# Reshaping a minibinder against a phosphopantetheine-binding protein

The target is a phosphopantetheine-binding protein from Micromonosporaceae, or possibly one domain of it.

Target sequence: MSHWIESLFTGLLPEATIAAAVADYPAYRDVDLAELGLESLATMQIAIRMTELFNYEIDYEAFTIGALQTLGGIERQLGLALTEV

Starting binder, 94 residues: SEEIFKEVEEKLEELEEAADASDEEIRKLFEEFRRLLKKIREAKEKGESKEKIEEVIKEASKVLAKLFDKNADSPKAQKRVLDVYYVFLQLGDN

Here is the predicted structure of the unmutated complex.
Amino acid sequence: MSHWIESLFTGLLPEATIAAAVADYPAYRDVDLAELGLESLATMQIAIRMTELFNYEIDYEAFTIGALQTLGGIERQLGLALTEV
Amino acid sequence: SEEIFKEVEEKLEELEEAADASDEEIRKLFEEFRRLLKKIREAKEKGESKEKIEEVIKEASKVLAKLFDKNADSPKAQKRVLDVYYVFLQLGDN
Repeated sequence: MSHWIESLFTGLLPEATIAAAVADYPAYRDVDLAELGLESLATMQIAIRMTELFNYEIDYEAFTIGALQTLGGIERQLGLALTEV
Repeated sequence: SEEIFKEVEEKLEELEEAADASDEEIRKLFEEFRRLLKKIREAKEKGESKEKIEEVIKEASKVLAKLFDKNADSPKAQKRVLDVYYVFLQLGDN
């Protein structure tokens, strides 16, 4: 199984950026994804992929564009979905 | 495919109810998305190429992205945009 960053971001960020984020996650965890080149359309695609690949259910109360602004934010969303079976 | 168009319209109406109807820019984005949706329907009816239909789908997706951005202060409205987008993408599968 691919790393969750690879699974979500393939085709949406440069492969070198994805590889760097996987290899040095602490350095990338809080970087604004928009500064890495991720636009709002790609953000919507990430949300769809989270649902499809990780059986994620969007929480109306917690879901905002800000929740998906960083890898750390996405990890928190996926962590909640994975632990709340 | 007609079933998918009906579902997109239903989700779009739900999004319209959640969005700020007093915002002129939001109203223009809804008008533009509906125009593009009609263009997709007509292209499919005329048997236009998959490539041409995909171009219009890409354009319409950018309008939804603008609606998503415009509703950053409303989790309910942003979720509704995602609901529309999810169903809308199925038009590209045909």

The target's site combines a largely nonpolar helical face (Ser40, Leu41, Thr43, Met44, Gln45, Ala47, Ile48) with a mostly looped stretch from Ile58 to Ile65, containing the aromatic Tyr60 and Phe63. The starting binder met it with helices 3 and 4.

All structures and binding effects here were computed, not measured. Each round made substitutions in the incumbent, the best binder so far, and was compared with it.

## Round 1

The binder's helix 4 took four substitutions: Lys76 to Arg, Gln78 to Leu, Lys79 to Ala and Tyr85 to Phe. Both lysines had rested on target Tyr60, Lys79 also on Ile58. Gln78 had grazed target Phe63, Thr64 and Ile65, while Tyr85 lay against target Leu41, Met44, Gln45 and Ile48.

Predicted affinity increased, making this the incumbent. Leu78 packed where glutamine had only grazed, and Phe85 kept tyrosine's partners. Arg76 brushed target Tyr60 and Glu61, and Ala79 retained Tyr60. Less polar side chains probably suited these greasy surfaces, though no substitution was tested alone.

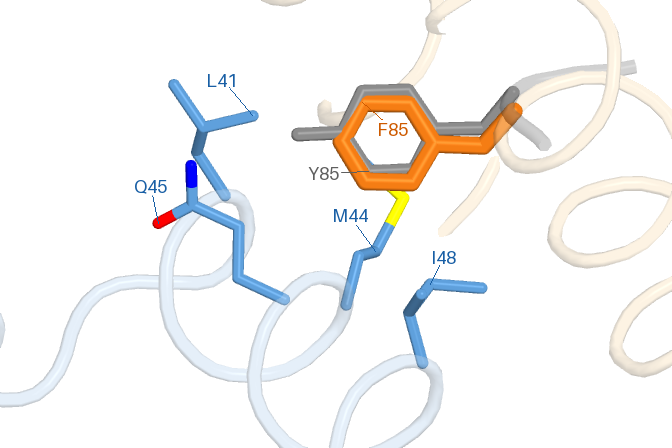
Binder Tyr85 to Phe beside target Leu41, Met44, Gln45 and Ile48, with the old side chain gray, the new orange and target residues blue. Throughout, dashed lines are the polar contacts of just the one model drawn; the text follows the consensus of the predictions, so the two can differ.

## Round 2

The substitutions were Leu64 to Tyr, Pro75 to Lys, Arg76 to Asn and Asp83 to Gly. Leu64 had skimmed target Met44, and Pro75 had sat on target Ala62 and Phe63. Arg76 had brushed target Tyr60 and Glu61, and Asp83 had hydrogen-bonded to that tyrosine.

The variant came out far behind in the prediction, without a reliable binding pose. Glycine cannot make aspartate's side-chain bond and tends to loosen helices, one possible cause among several.

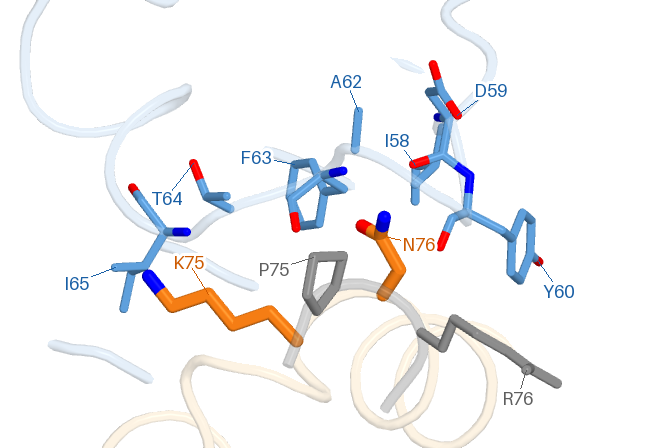
Binder Pro75 to Lys and Arg76 to Asn, overlaid on the incumbent's pose near target Tyr60, Ala62 and Phe63.

## Round 3

Ala65 to Glu was paired with Leu82 to Phe. The alanine had nestled against target Ser40 and Leu41, the leucine among target Met44, Ala47, Ile58 and Phe63.

Predicted affinity decreased. Glu65 hydrogen-bonded to target Ser40 and the Leu41 backbone, and Phe82 additionally reached target Tyr60, but binder Asp69 lost its bond to Ser40. Larger side chains may have disturbed an already close fit.

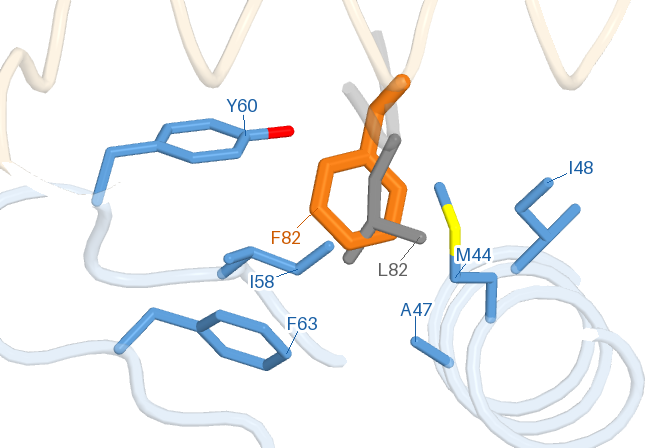
Binder Leu82 to Phe among target Met44, Ala47, Ile58, Tyr60 and Phe63.

## Round 4

Leu78 to Arg changed the residue covering target Phe63, Thr64 and Ile65, and Leu82 to Val the one in the pocket beside target Met44.

The pair was inferior by the score. Arg78 held only target Ile65, while Val82 lost target Met44 and Ala47. Valine was probably too short, and arginine too polar for this patch.

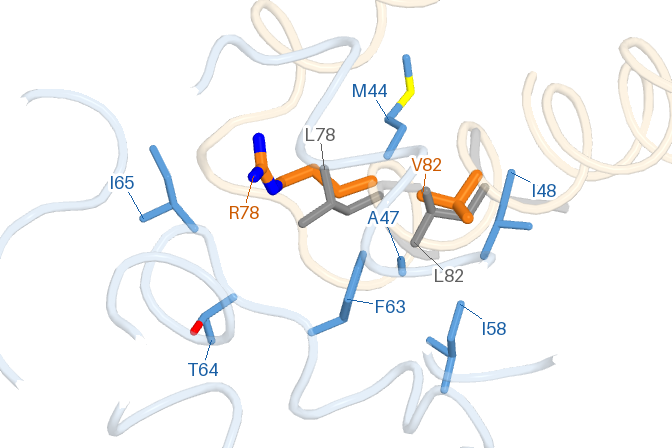
Binder Leu82 to Val and Leu78 to Arg with target Met44, Ala47, Phe63 and Ile65.

## Round 5

This round combined Ala65 to Leu, Phe68 to Val, Ala79 to Gly and Asp83 to Asn. Ala65 had adjoined target Ser40 and Leu41, Phe68 had spanned target Thr43, Met44 and Ile65, and the other two had met target Tyr60.

Predicted affinity fell sharply, and no dependable pose emerged. Removing the ring at 68 plausibly left a gap, though the other substitutions may have contributed.

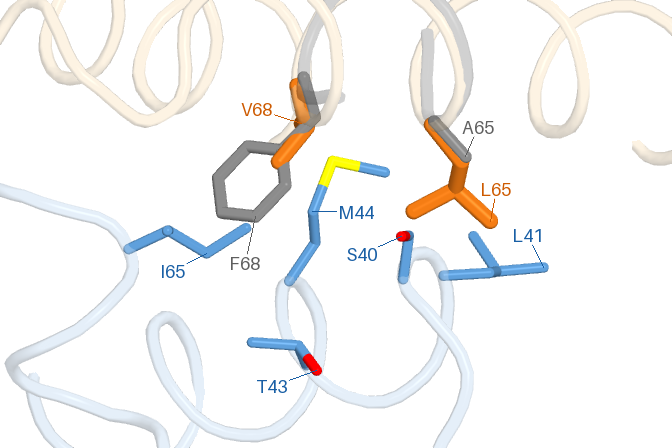
Binder Phe68 to Val and Ala65 to Leu, overlaid on the incumbent's pose near target Ser40, Leu41, Met44 and Ile65.

## Round 6

Ala21 to Ser and Lys50 to Glu altered positions without steady target contacts. Ala79 to Lys and Phe85 to Leu altered those against target Tyr60 and the helical face, respectively.

This binder was far inferior by the score, its placement uncertain. The starting design had docked with Lys79, so suspicion fell more on losing the broad ring at 85.

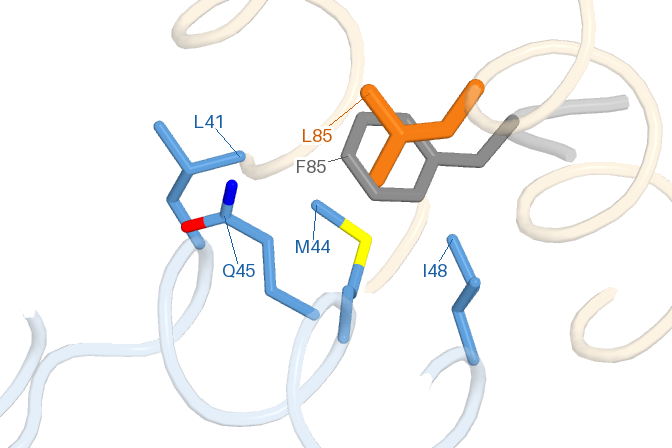
Binder Phe85 to Leu beside target Leu41, Met44, Gln45 and Ile48.

## Round 7

The substitutions were Ala72 to Asp, Leu78 to Met, Ala79 to Val and Arg80 to Ile. The first two positions had contacted target Ile65, with Leu78 also covering Phe63 and Thr64; the others had touched target Tyr60.

The variant came out behind in the prediction. Asp72 and Ile80 made no steady contact, and Met78 lost target Thr64. Val79 gained target Ile58, but binder Leu82 lost it. Thinner packing overall was the likely cost.

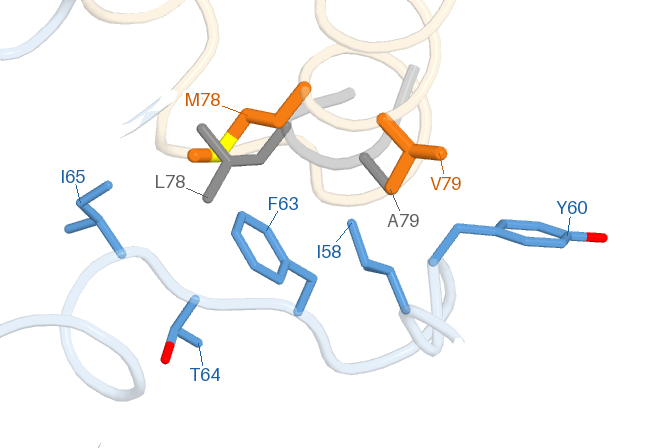
Binder Leu78 to Met and Ala79 to Val near target Ile58, Tyr60, Phe63 and Thr64.

## Round 8

Glu3 to Pro lay away from the interface, whereas Tyr86 to Arg replaced a ring resting on target Ile48 and Glu52.

The pair came out ahead in the prediction and became the incumbent. Arg86 only grazed target Ile48, while binder Phe68 gained target Phe63 and binder Ala72 eased off target Ile65. Arginine might complement the acidic target, but no salt bridge appeared, and the contacts left the gain unexplained.

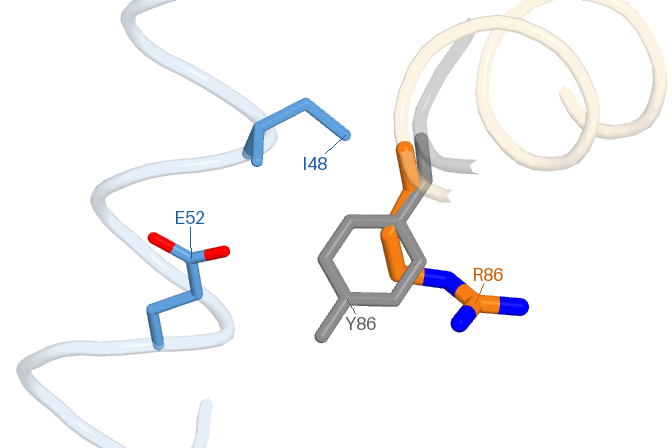
Binder Tyr86 to Arg near target Ile48 and Glu52.

## Round 9

Arg80 to Trp accompanied Leu82 to Phe. The arginine had leaned on target Tyr60, and the leucine had occupied the pocket between target Met44 and Phe63.

Predicted affinity decreased steeply, with no trustworthy pose. Two bulky rings may have crowded the target's loop.

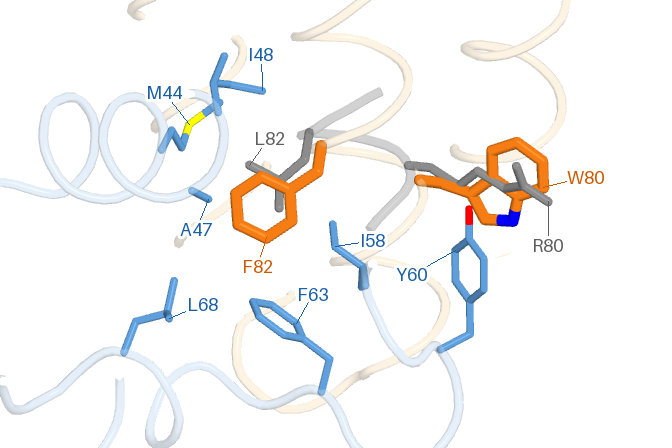
Binder Leu82 to Phe and Arg80 to Trp near target Met44, Ile58, Tyr60 and Phe63.

## Round 10

Ile53 to Val, away from the target, joined three reversions: Arg76 to Lys, Leu78 to Gln and Phe85 to Tyr. Arg76 had shared a backbone hydrogen bond with target Tyr60, Leu78 had covered target Phe63 through Ile65, and Phe85 the helical face.

By the score, the result was inferior. Lys76 merely brushed target Tyr60 and Glu61, Gln78 lost target Thr64, and Tyr85 kept the same partners. Polar groups on nonpolar surfaces were a plausible penalty.

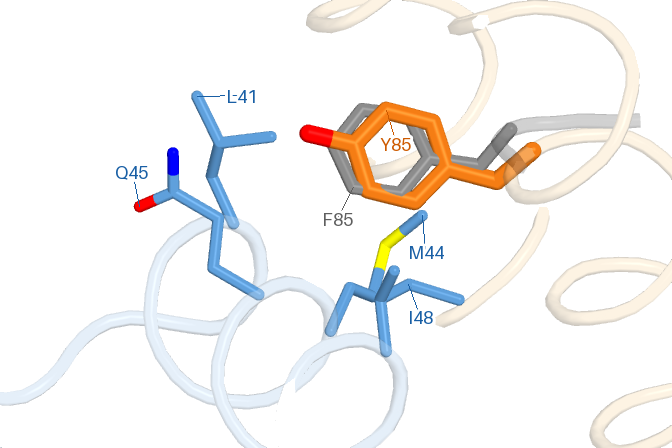
Binder Phe85 to Tyr against target Leu41, Met44, Gln45 and Ile48.

## Round 11

Leu82 to Phe, in the pocket beside target Met44, came with Asp83 to Lys, at a hydrogen-bond partner of target Tyr60.

The variant finished far behind in the prediction and could not be placed confidently. Phe82 had still docked in round 3, so replacing a short hydrogen-bond acceptor with a long cation may have added to the damage.

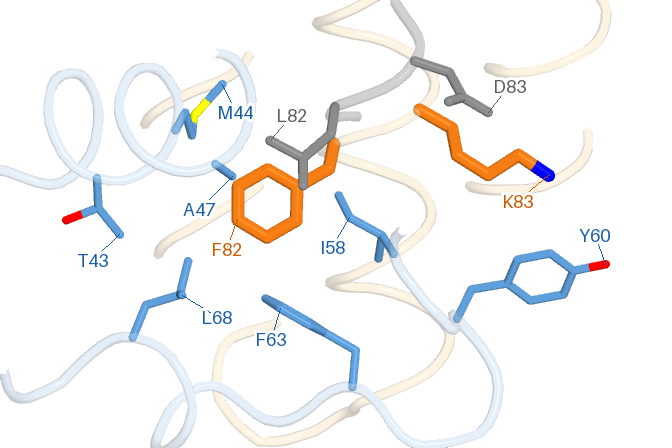
Binder Leu82 to Phe and Asp83 to Lys near target Met44, Tyr60 and Phe63.

## Round 12

Leu64 to Trp and Ala72 to Arg enlarged residues that had lightly touched target Met44 and Ile65, respectively.

There was a large decrease in predicted affinity. Both new side chains packed against those partners, but binder Phe68 lost target Phe63 and binder Phe85 lost target Gln45. Bulk at the margins perhaps unseated the central rings.

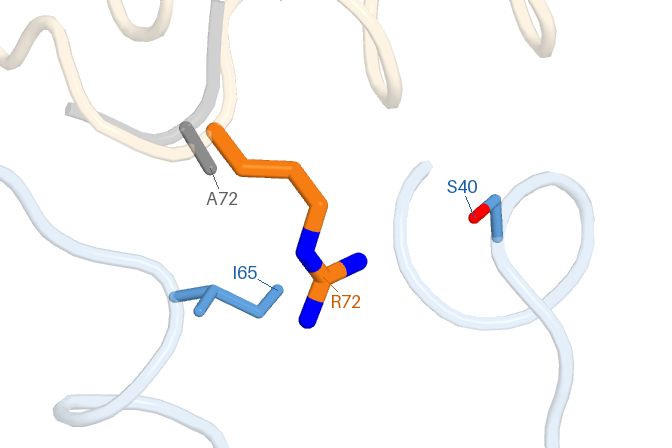
Binder Ala72 to Arg near target Ser40 and Ile65.

## Round 13

Leu37 to Phe changed a position with no steady target contact, and Arg76 to Lys the one whose backbone bonded to target Tyr60.

Predicted affinity stayed about level, and the incumbent remained. Lys76 formed a salt bridge with target Glu61 in place of the backbone bond, suggesting that either basic residue could serve here.

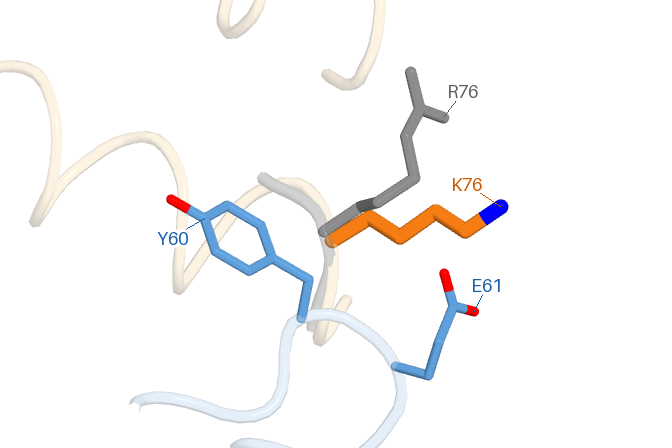
Binder Arg76 to Lys beside target Tyr60 and Glu61.

## Round 14

The substitutions were Leu64 to Glu, Ala65 to Met, Ala79 to Gly and Phe85 to Pro. Leu64, Ala65 and Phe85 had faced the target's helix around Leu41 and Met44; Ala79 had touched target Tyr60.

The score rated this variant far inferior, and no convincing pose was found. Proline and glycine probably destabilized binder helix 4, besides removing its ring at 85.

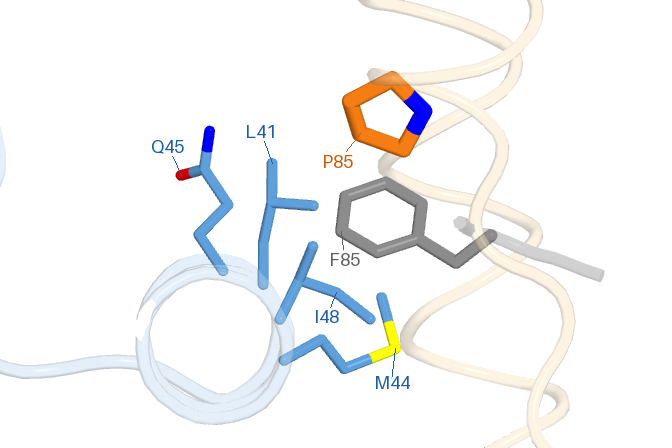
Binder Phe85 to Pro, overlaid on the incumbent's pose at target Leu41, Met44, Gln45 and Ile48.

## Round 15

Leu78 to Gln and Phe85 to Tyr returned without other substitutions, at the contacts with target Phe63 through Ile65 and with the helical face.

Predicted affinity decreased. Gln78 only skimmed target Phe63 and Ile65, Tyr85 kept its neighbors, and binder Phe68 lost target Phe63. This supported a nonpolar preference at one or both positions, without separating them.

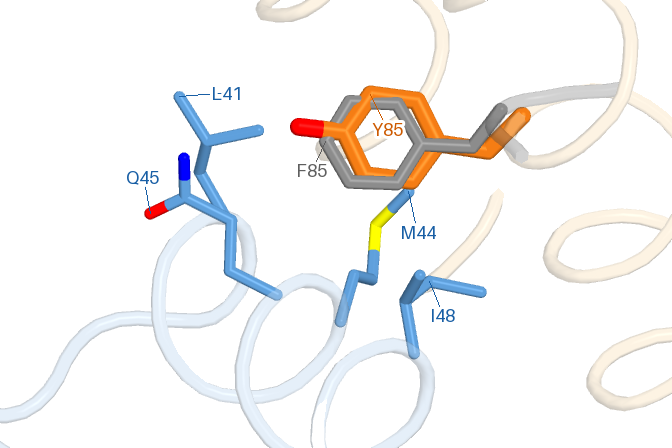
Binder Phe85 to Tyr with target Leu41, Met44, Gln45 and Ile48.

## Round 16

Ala65 to Arg, next to target Ser40 and Leu41, was combined with Leu82 to Phe in the pocket beside target Met44.

The pair came out far behind in the prediction. Arg65 bonded to the backbone of target Ser40, and Phe82 added target Ile48 and Tyr60. However, binder Asp69 lost its Ser40 bond, and binder Leu78 shifted from target Thr64 and Ile65 toward Tyr60. As in round 3, bulk seemingly displaced existing contacts.

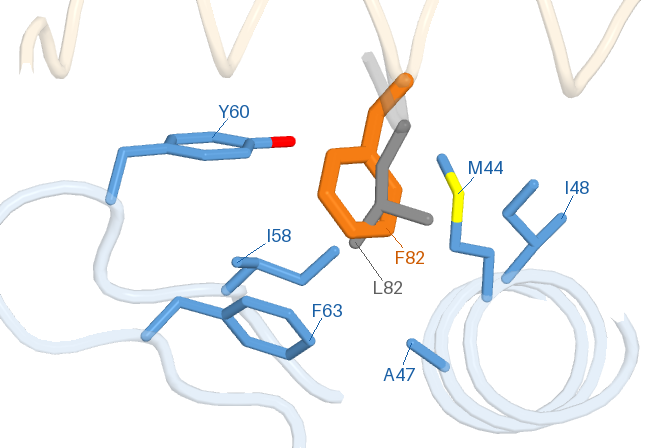
Binder Leu82 to Phe amid target Met44, Ala47, Ile48, Ile58, Tyr60 and Phe63.

## Round 17

Lys11 to Gln altered a helix 1 position with no steady target contact, and Lys62 to Glu one that grazed target Leu41.

Predicted affinity increased greatly, and this became the incumbent. Gln11 stayed clear of the target and Glu62 still only grazed target Leu41, so the contacts offered no explanation. An effect on the binder's own charge balance or fold was possible.

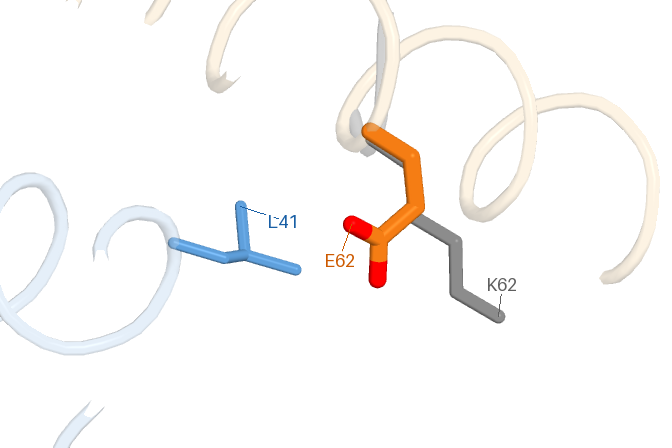
Binder Lys62 to Glu near target Leu41.

## The final design and what the target wants

The round 17 binder was best overall, carrying the substitutions from rounds 1, 8 and 17. It was far superior to the start by the score, with a confidently modelled interface.

Final binder: SEPIFKEVEEQLEELEEAADASDEEIRKLFEEFRRLLKKIREAKEKGESKEKIEEVIKEASEVLAKLFDKNADSPRALARVLDVFRVFLQLGDN

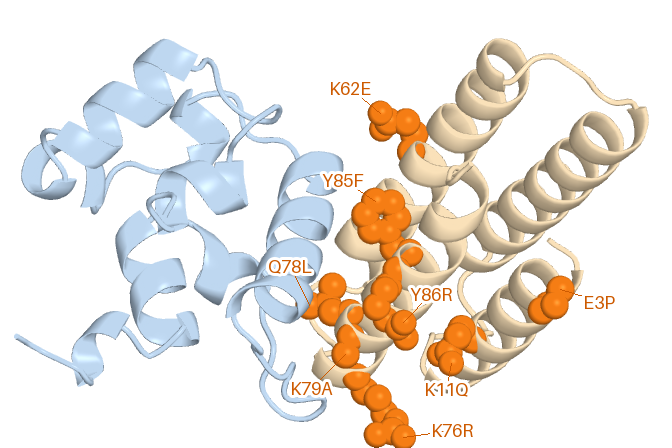
The final complex, with the target pale blue, the binder pale orange and side chains differing from the start as orange spheres.

The predictions favored a nonpolar center on the binder: phenylalanines at 68 and 85 flanking target Met44, leucine at 78 over target Phe63 through Ile65, and leucine at 82, where both larger and smaller replacements appeared only in losing variants. Around it, they favored small Ala65 and hydrogen-bonding Asp69 at target Ser40, Pro75 on the target's loop, a basic residue at 76 near target Glu61, and Ala79, Arg80 and Asp83 around target Tyr60.

They disfavored extra bulk at binder positions 64, 65, 72 and 82, polar residues at 78, and glycine or proline in the body of helix 4. Since substitutions always came in groups, these preferences remain inferences. The predictions also favored Pro3 with Arg86, and Gln11 with Glu62, so positions with little or no target contact deserve attention too.